Mutations in an antibody Fv designed against a Martelella MarR family regulator

The target is a MarR family transcriptional regulator from Martelella, possibly a single domain of it.

Target sequence: MSAAAVTLFDKPAVAAPRSALTAAQREALRHVHTYRRHRNTLTGGWYLGPKFFKRATIAALVREGLVRREKNTIAGKDYRLELTMAGIMALEKLEKPDAR

Starting Fv, numbered sequentially along each chain: VH: QVQLQQSGTELMRPGASVKISCKAFGYTLTDYPMNWMKQRPGQGLDWIGYIDFEDGYTTNNRKFKGKATLTVDRSSSTAYMELSSLTSEDSAVYYCARGRLVLRQLDYWGQGTLVTVSA VL: DIVLTQSPTYLAVSLGQRATISCRASESLNDIQMLYMHWYQQKPGQPPKLLIYRFSVLYSGIPARFSGSGSRTDFTLTINPVETDDVATYYCQQGKKYLITFGSGTKLEIK

Computed backbone of the complex, before any changes:
Amino acid sequence: MSAAAVTLFDKPAVAAPRSALTAAQREALRHVHTYRRHRNTLTGGWYLGPKFFKRATIAALVREGLVRREKNTIAGKDYRLELTMAGIMALEKLEKPDAR
Amino acid sequence: QVQLQQSGTELMRPGASVKISCKAFGYTLTDYPMNWMKQRPGQGLDWIGYIDFEDGYTTNNRKFKGKATLTVDRSSSTAYMELSSLTSEDSAVYYCARGRLVLRQLDYWGQGTLVTVSA
Amino acid sequence: DIVLTQSPTYLAVSLGQRATISCRASESLNDIQMLYMHWYQQKPGQPPKLLIYRFSVLYSGIPARFSGSGSRTDFTLTINPVETDDVATYYCQQGKKYLITFGSGTKLEIK
Repeated sequence: MSAAAVTLFDKPAVAAPRSALTAAQREALRHVHTYRRHRNTLTGGWYLGPKFFKRATIAALVREGLVRREKNTIAGKDYRLELTMAGIMALEKLEKPDAR
Repeated sequence: QVQLQQSGTELMRPGASVKISCKAFGYTLTDYPMNWMKQRPGQGLDWIGYIDFEDGYTTNNRKFKGKATLTVDRSSSTAYMELSSLTSEDSAVYYCARGRLVLRQLDYWGQGTLVTVSA
Repeated sequence: DIVLTQSPTYLAVSLGQRATISCRASESLNDIQMLYMHWYQQKPGQPPKLLIYRFSVLYSGIPARFSGSGSRTDFTLTINPVETDDVATYYCQQGKKYLITFGSGTKLEIK
């Protein structure tokens, strides 16, 4: 029995992010992209720019393969968050079309 | 239709400050950051920075740190750029442009604002 | 910061011929970074106008005679055939997640 390969791009969170992600998760995804300043807190939540997101919200984005932690090899530095290619594709699908 | 209208020509003395406006029409402002560019006569484009309409978050080119200050007024749908301590090097056309959030392409541009600083 | 060097600075092309404009990045771009490559047209006295985004995708309303291609460090805007309306200066743009830089520009003229 061979394992079925599931590509990151076939996941519901990438194919249909508006319905597959909660509002908090969609907002966090945008904030990871938009703001340079990320700060991890003692409870495991994150400030992404001016707004706080719970650990569970960020963990879900990591679990879905939309966000990864970028480790800084310099001692004492916090991790940063980065969009994966899947995260960029998902966020682009969430971007509103122009009003016409 | 999407449109960006900038304030008119500014004739300035060295050492002064100037504030340029960019009024946005025809779209939801909080969906798209506003970008600012500088173009000296006969030269290329320099990106100054961008600002988020929702919370006023900015990212500036290091080249313009301390020179350009970006703000927004959501109630009037207007973005502002203030240039401080003007010198002749600040004489240029300044553009605002709407940026797509994800890939940063600049899909709609204002008409430009000429700033001239007399030496 | 990524520096974008365009060549040639000036390009004179006969009507109906092909124009090829190059944009070279100072470092190799990965697949994500390549998506941030865009092209603009600027006619005298006008603001720039978006032509191509994601290095190869035509923006809405742009004629099919414009095309973009490239990978890694080397990106190309092609105009074929060149028409009188194409007299302009062309800029490439690269935007890392937080920073935008523009190429040096290429001025297209009709020979």

All structures and binding outcomes described here are computational predictions, not measurements.

Round 1. With light-chain Arg54Leu, the design scores far below the starting baseline, which is retained. This CDR-L2 arginine forms a salt bridge with target Glu92, on a helix. Leucine cannot pair with a carboxylate, and the mutant has no reliably predicted binding pose. The charge pair may help to position the Fv, although the new contacts cannot be examined.

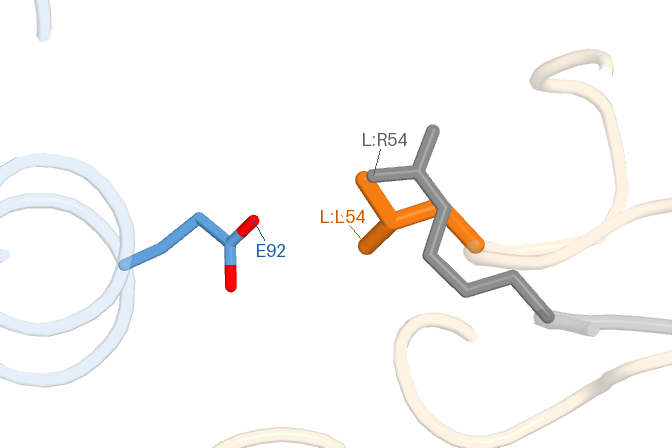
Light-chain Arg54Leu beside target Glu92, with the old side chain in gray, the new one in orange and target residues in blue. Only one of the repeated predictions is pictured each time, with dashes for its possible hydrogen bonds; the text counts only contacts that most of the models share.

Round 2. Light-chain Tyr36Phe scores above the baseline and replaces it. In CDR-L1, tyrosine only grazes target His33 and Ile88, whereas phenylalanine packs against His33. Removing the hydroxyl probably lets the ring settle closer. Target Ile88 exchanges light-chain Ile32 for heavy-chain Val102 as its packing partner, and light-chain Tyr98 gains a hydrogen bond to target Arg80.

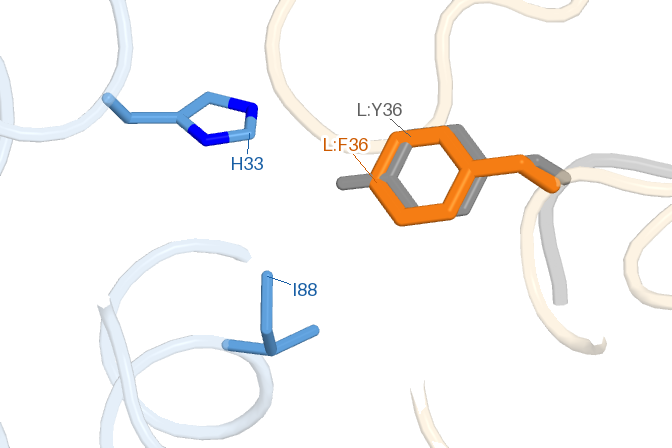
Light-chain Tyr36Phe with target His33 and Ile88.

Round 3. Light-chain Tyr98Ile scores far below the baseline and is discarded. The CDR-L3 tyrosine packs against target Tyr35 and Arg36 and hydrogen-bonds to Arg80 and the Tyr35 backbone. Isoleucine keeps the packing but not the bonds. Heavy-chain contacts also shift, with Asp55 losing its packing on target Tyr35 and Tyr57 reaching target Gly49 and Pro50. A branched, nonpolar side chain may fit poorly in this polar setting.

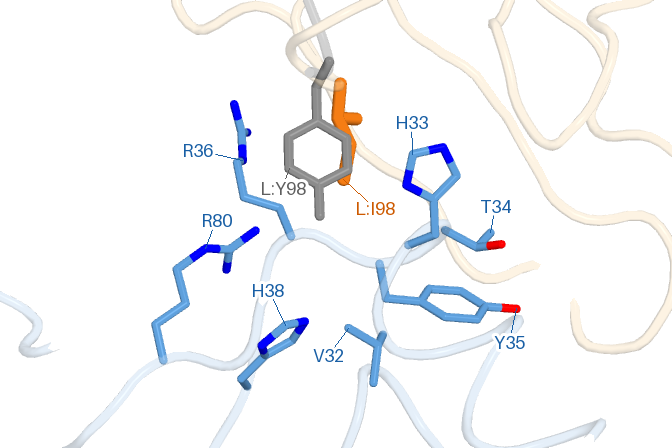
Light-chain Tyr98Ile with target Val32 to Arg36, His38 and Arg80.

Round 4. After heavy-chain Arg104Thr, the design scores level with the baseline, so the arginine stays. It lies in CDR-H3 and only brushes target His33, while threonine makes no persistent contact. Backbone hydrogen bonds from heavy-chain Leu101 to target His33 and from heavy-chain Val102 to target Glu95 disappear at no evident cost. The long, positive side chain seems dispensable here.

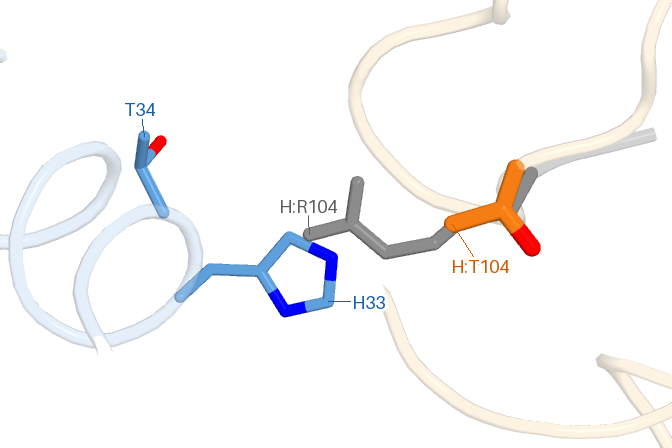
Heavy-chain Arg104Thr with target His33 and Thr34.

Round 5. Light-chain Tyr98Asn scores about the same as the baseline and is not adopted. Asparagine gives up the tyrosine's packing and hydrogen bonds, making only glancing contact with target His33 to Arg36, and heavy-chain Asp55 again stops packing on target Tyr35. Those losses alone therefore cannot explain the isoleucine result. A small, neutral, polar group may simply be easier to accommodate.

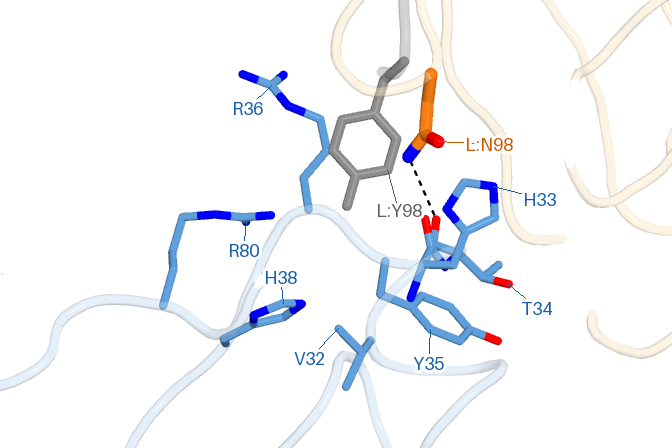
Light-chain Tyr98Asn with target Val32 to Arg36, His38 and Arg80.

Round 6. The mutation heavy-chain Arg100Lys scores below the baseline and is set aside. This CDR-H3 arginine forms salt bridges with target Glu95 and Asp98 and a hydrogen bond to the Lys96 backbone. Lysine retains only the packing against Glu95, and a new salt bridge between heavy-chain Asp52 and target Arg30 does not compensate. Arginine's broad guanidinium group can probably engage several acceptors in a way that lysine's amine cannot.

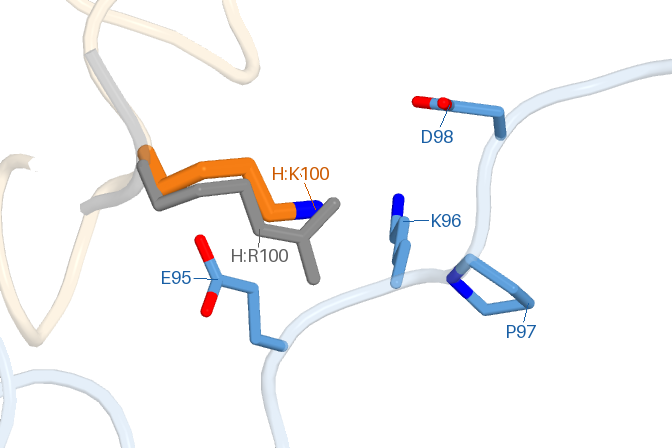
Heavy-chain Arg100Lys with target Glu95, Lys96, Pro97 and Asp98.

Round 7. Light-chain Tyr98Lys scores below the baseline, and tyrosine is kept. Lysine hydrogen-bonds to the backbone of target Val32, His33 and Tyr35 and packs against His33 and Thr34. However, it places a positive charge near target Arg80, previously a hydrogen-bond partner, and heavy-chain Val102 loses its packing on target Ile88 and its backbone bond to Glu95. Repulsion plausibly outweighs the new bonds.

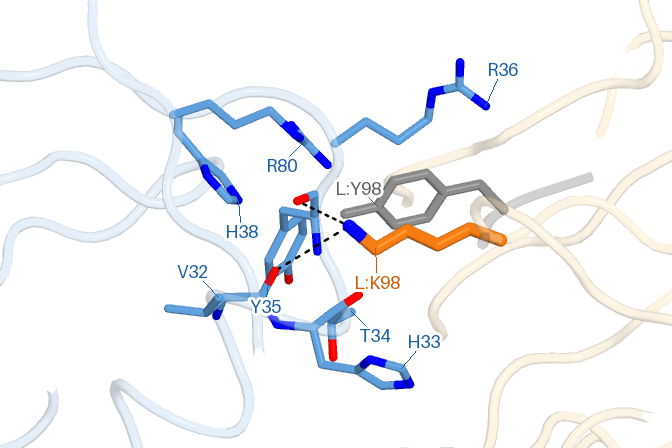
Light-chain Tyr98Lys with target Val32 to Arg36, His38 and Arg80.

Round 8. Carrying heavy-chain Asp52Ile, the design scores above the baseline and is taken forward. The CDR-H2 aspartate has only marginal contact with target Thr34 and Tyr35, whereas isoleucine packs on Thr34. Heavy-chain Tyr57 gains a hydrogen bond to the target Arg37 backbone, while heavy-chain Leu101 loses its bond to target His33. The likely benefit is that a nonpolar surface replaces an unpaired charge at the interface.

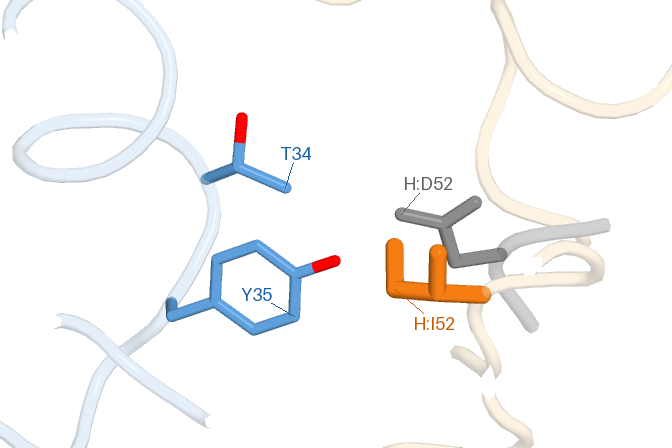
Heavy-chain Asp52Ile with target Thr34 and Tyr35.

Round 9. Together, heavy-chain Leu101Pro and light-chain Phe36Tyr score far below the baseline, and neither is retained. In CDR-H3, leucine packs on target Arg30 and Thr34 and makes a backbone hydrogen bond to Glu95. Proline, which lacks an amide hydrogen and constrains the loop, only packs on Glu95. Neighbouring Arg100 loses its packing on target Glu95 and its bond to Lys96, and the restored tyrosine again only skims target His33 and Ile88. Both mutations may contribute, since tyrosine was already the poorer choice in round 2.

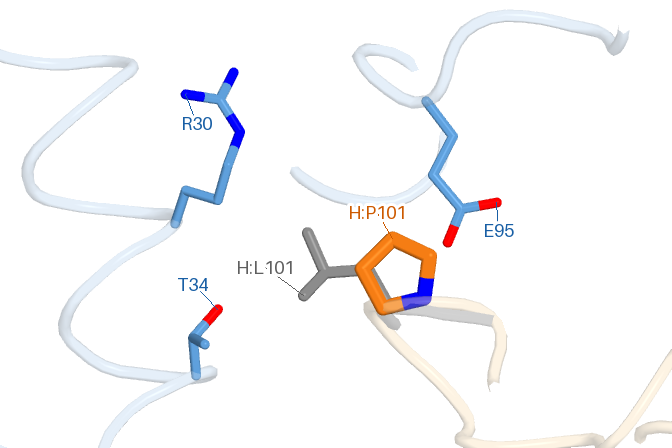
Heavy-chain Leu101Pro with target Arg30, Thr34 and Glu95.

Round 10. Light-chain Ile32Leu scores on a par with the baseline, which stands. In CDR-L1, isoleucine packs against target Thr84 and Met85, and leucine against Met85 and Ile88. Either aliphatic side chain appears adequate for this largely hydrophobic patch.

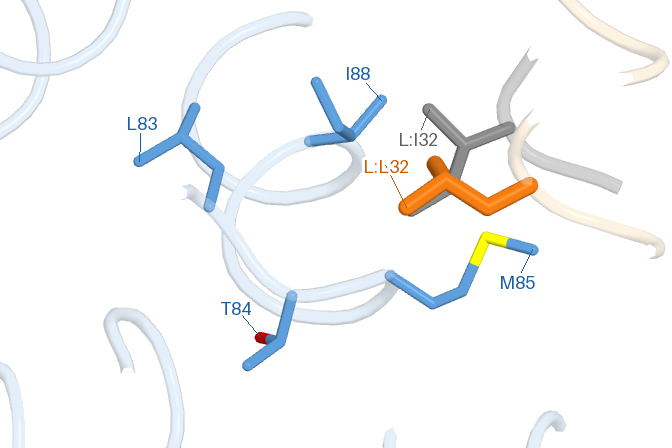
Light-chain Ile32Leu with target Leu83, Thr84, Met85 and Ile88.

Round 11. With light-chain Asp31Glu, the design scores neither above nor below the baseline, and aspartate remains. The longer glutamate turns a faint CDR-L1 contact with target Met85 into packing. It keeps the same charge and gains no polar partner, which may be why the extra reach matters little.

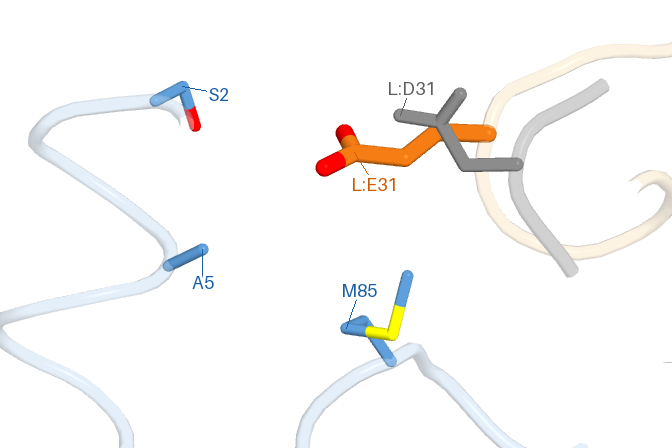
Light-chain Asp31Glu with target Ser2, Ala5 and Met85.

Round 12. Heavy-chain Gly26Trp scores much like the baseline and is not carried forward. Glycine and tryptophan alike only graze target Ala99 from CDR-H1, so the large ring apparently finds little surface to cover. A salt bridge appears elsewhere, between light-chain Lys96 and target Glu82, without evident benefit.

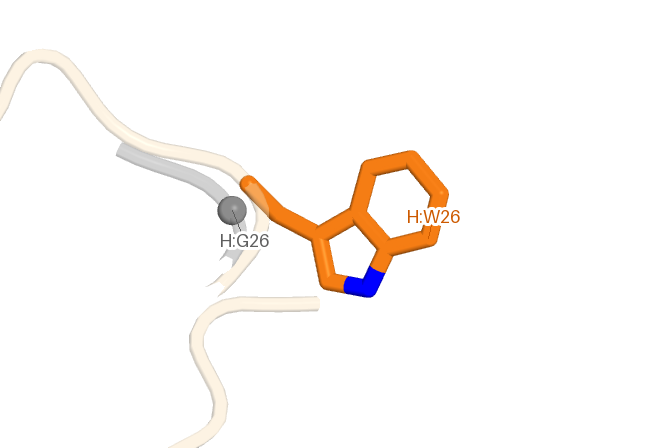
Heavy-chain Gly26Trp, with no target residue near enough to be drawn.

Round 13. Heavy-chain Arg104Glu scores below the baseline and is dropped. In the current baseline, the arginine hydrogen-bonds to the target His33 backbone, while glutamate hardly reaches that residue. Heavy-chain Arg100 and Val102 lose their bonds to target Lys96 and Glu95, respectively, although heavy-chain Glu54 gains a salt bridge with target Arg30. Since threonine was tolerated earlier, the added negative charge is the likelier problem, perhaps because CDR-H3 faces an acidic surface.

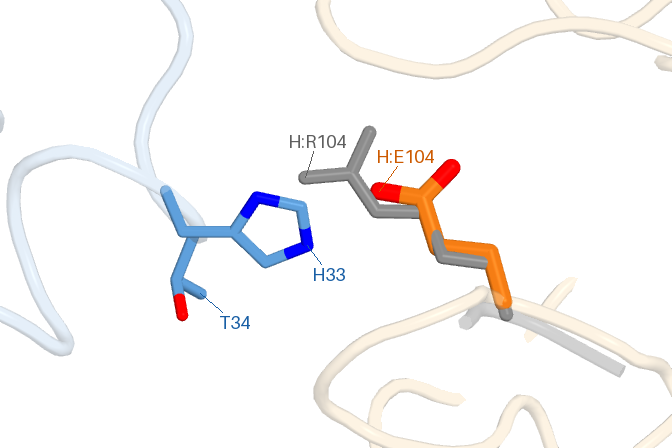
Heavy-chain Arg104Glu with target His33 and Thr34.

Round 14. The combination of heavy-chain Tyr57Trp and light-chain Asp31Glu scores above the baseline and succeeds it. In CDR-H2, tryptophan gives up tyrosine's hydrogen bond to the target Arg37 backbone but extends the packing from Tyr35 and Arg37 to Gly49 and Pro50. Glutamate again packs on target Met85. Heavy-chain Thr28 gains a hydrogen bond to target Lys96, and heavy-chain Thr59 and Arg104 now pack on target Arg36 and His33, respectively. Because Asp31Glu alone made no difference, the larger ring probably supplies the gain, though it is not tested separately.

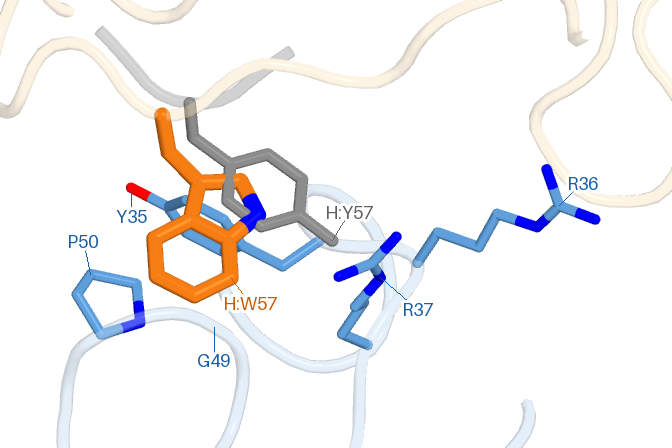
Heavy-chain Tyr57Trp with target Tyr35, Arg36, Arg37, Gly49 and Pro50.

Round 15. Light-chain Phe55Ala scores below the baseline, so phenylalanine is preserved. Neither residue keeps a lasting contact with the target from CDR-L2, and direct contacts do not explain the result. Heavy-chain Thr28 loses its bond to target Lys96, and heavy-chain Val102 loses its packing on target Ile88 and its bond to Glu95, while heavy-chain Leu101 regains its bond to target His33. The ring may support the neighbouring loops.

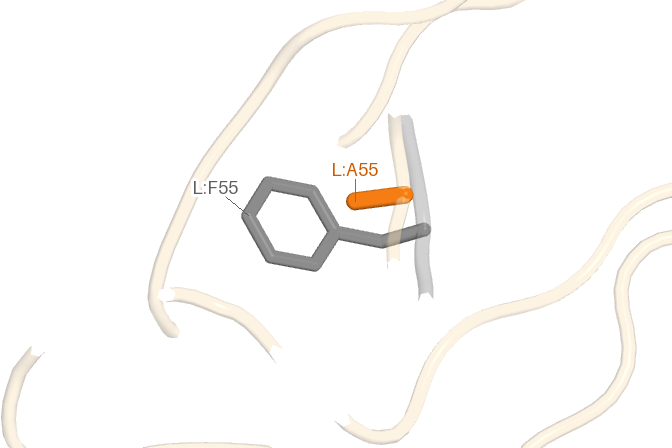
Light-chain Phe55Ala, with no target residue within drawing distance.

The best design is that of round 14, combining heavy-chain Asp52Ile and Tyr57Trp with light-chain Asp31Glu and Tyr36Phe. It scores far above the starting design, and its interface is predicted with confidence.

Final sequence: VH: QVQLQQSGTELMRPGASVKISCKAFGYTLTDYPMNWMKQRPGQGLDWIGYIIFEDGWTTNNRKFKGKATLTVDRSSSTAYMELSSLTSEDSAVYYCARGRLVLRQLDYWGQGTLVTVSA VL: DIVLTQSPTYLAVSLGQRATISCRASESLNEIQMLFMHWYQQKPGQPPKLLIYRFSVLYSGIPARFSGSGSRTDFTLTINPVETDDVATYYCQQGKKYLITFGSGTKLEIK

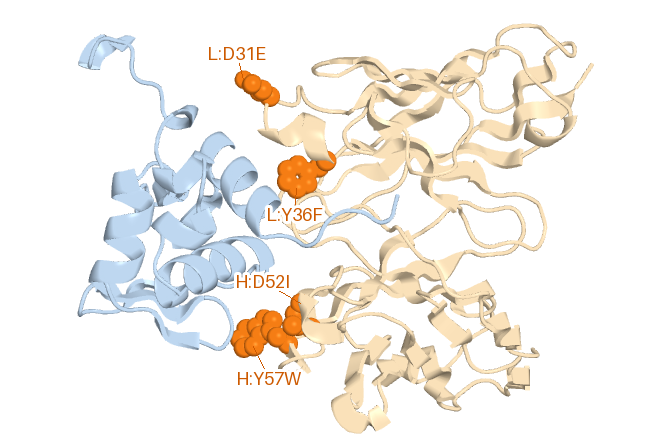
The final complex, with the target in pale blue, the binder in pale orange and side chains that differ from the start as orange spheres.

Against the target's acidic Glu92, Glu95 and Asp98, the predictions favor arginine at light-chain 54 and heavy-chain 100. Leucine at the former is very costly, and even lysine falls short at the latter. Heavy-chain Leu101 and Val102 supply nonpolar packing and backbone hydrogen bonds in the same region.

Along target His33 to Arg37 and the adjacent Gly49 and Pro50, the predictions favor nonpolar and aromatic surfaces: phenylalanine at light-chain 36, isoleucine at heavy-chain 52 and probably tryptophan at heavy-chain 57. Light-chain 98 accepts the neutral, polar tyrosine or asparagine, and light-chain 32 accepts isoleucine or leucine against target Met85.

The predictions disfavor isoleucine or lysine at light-chain 98, glutamate at heavy-chain 104, alanine in place of light-chain Phe55 and, less certainly, proline at heavy-chain 101. Extra length or bulk at light-chain 31 or heavy-chain 26 brings no predicted gain in binding on its own.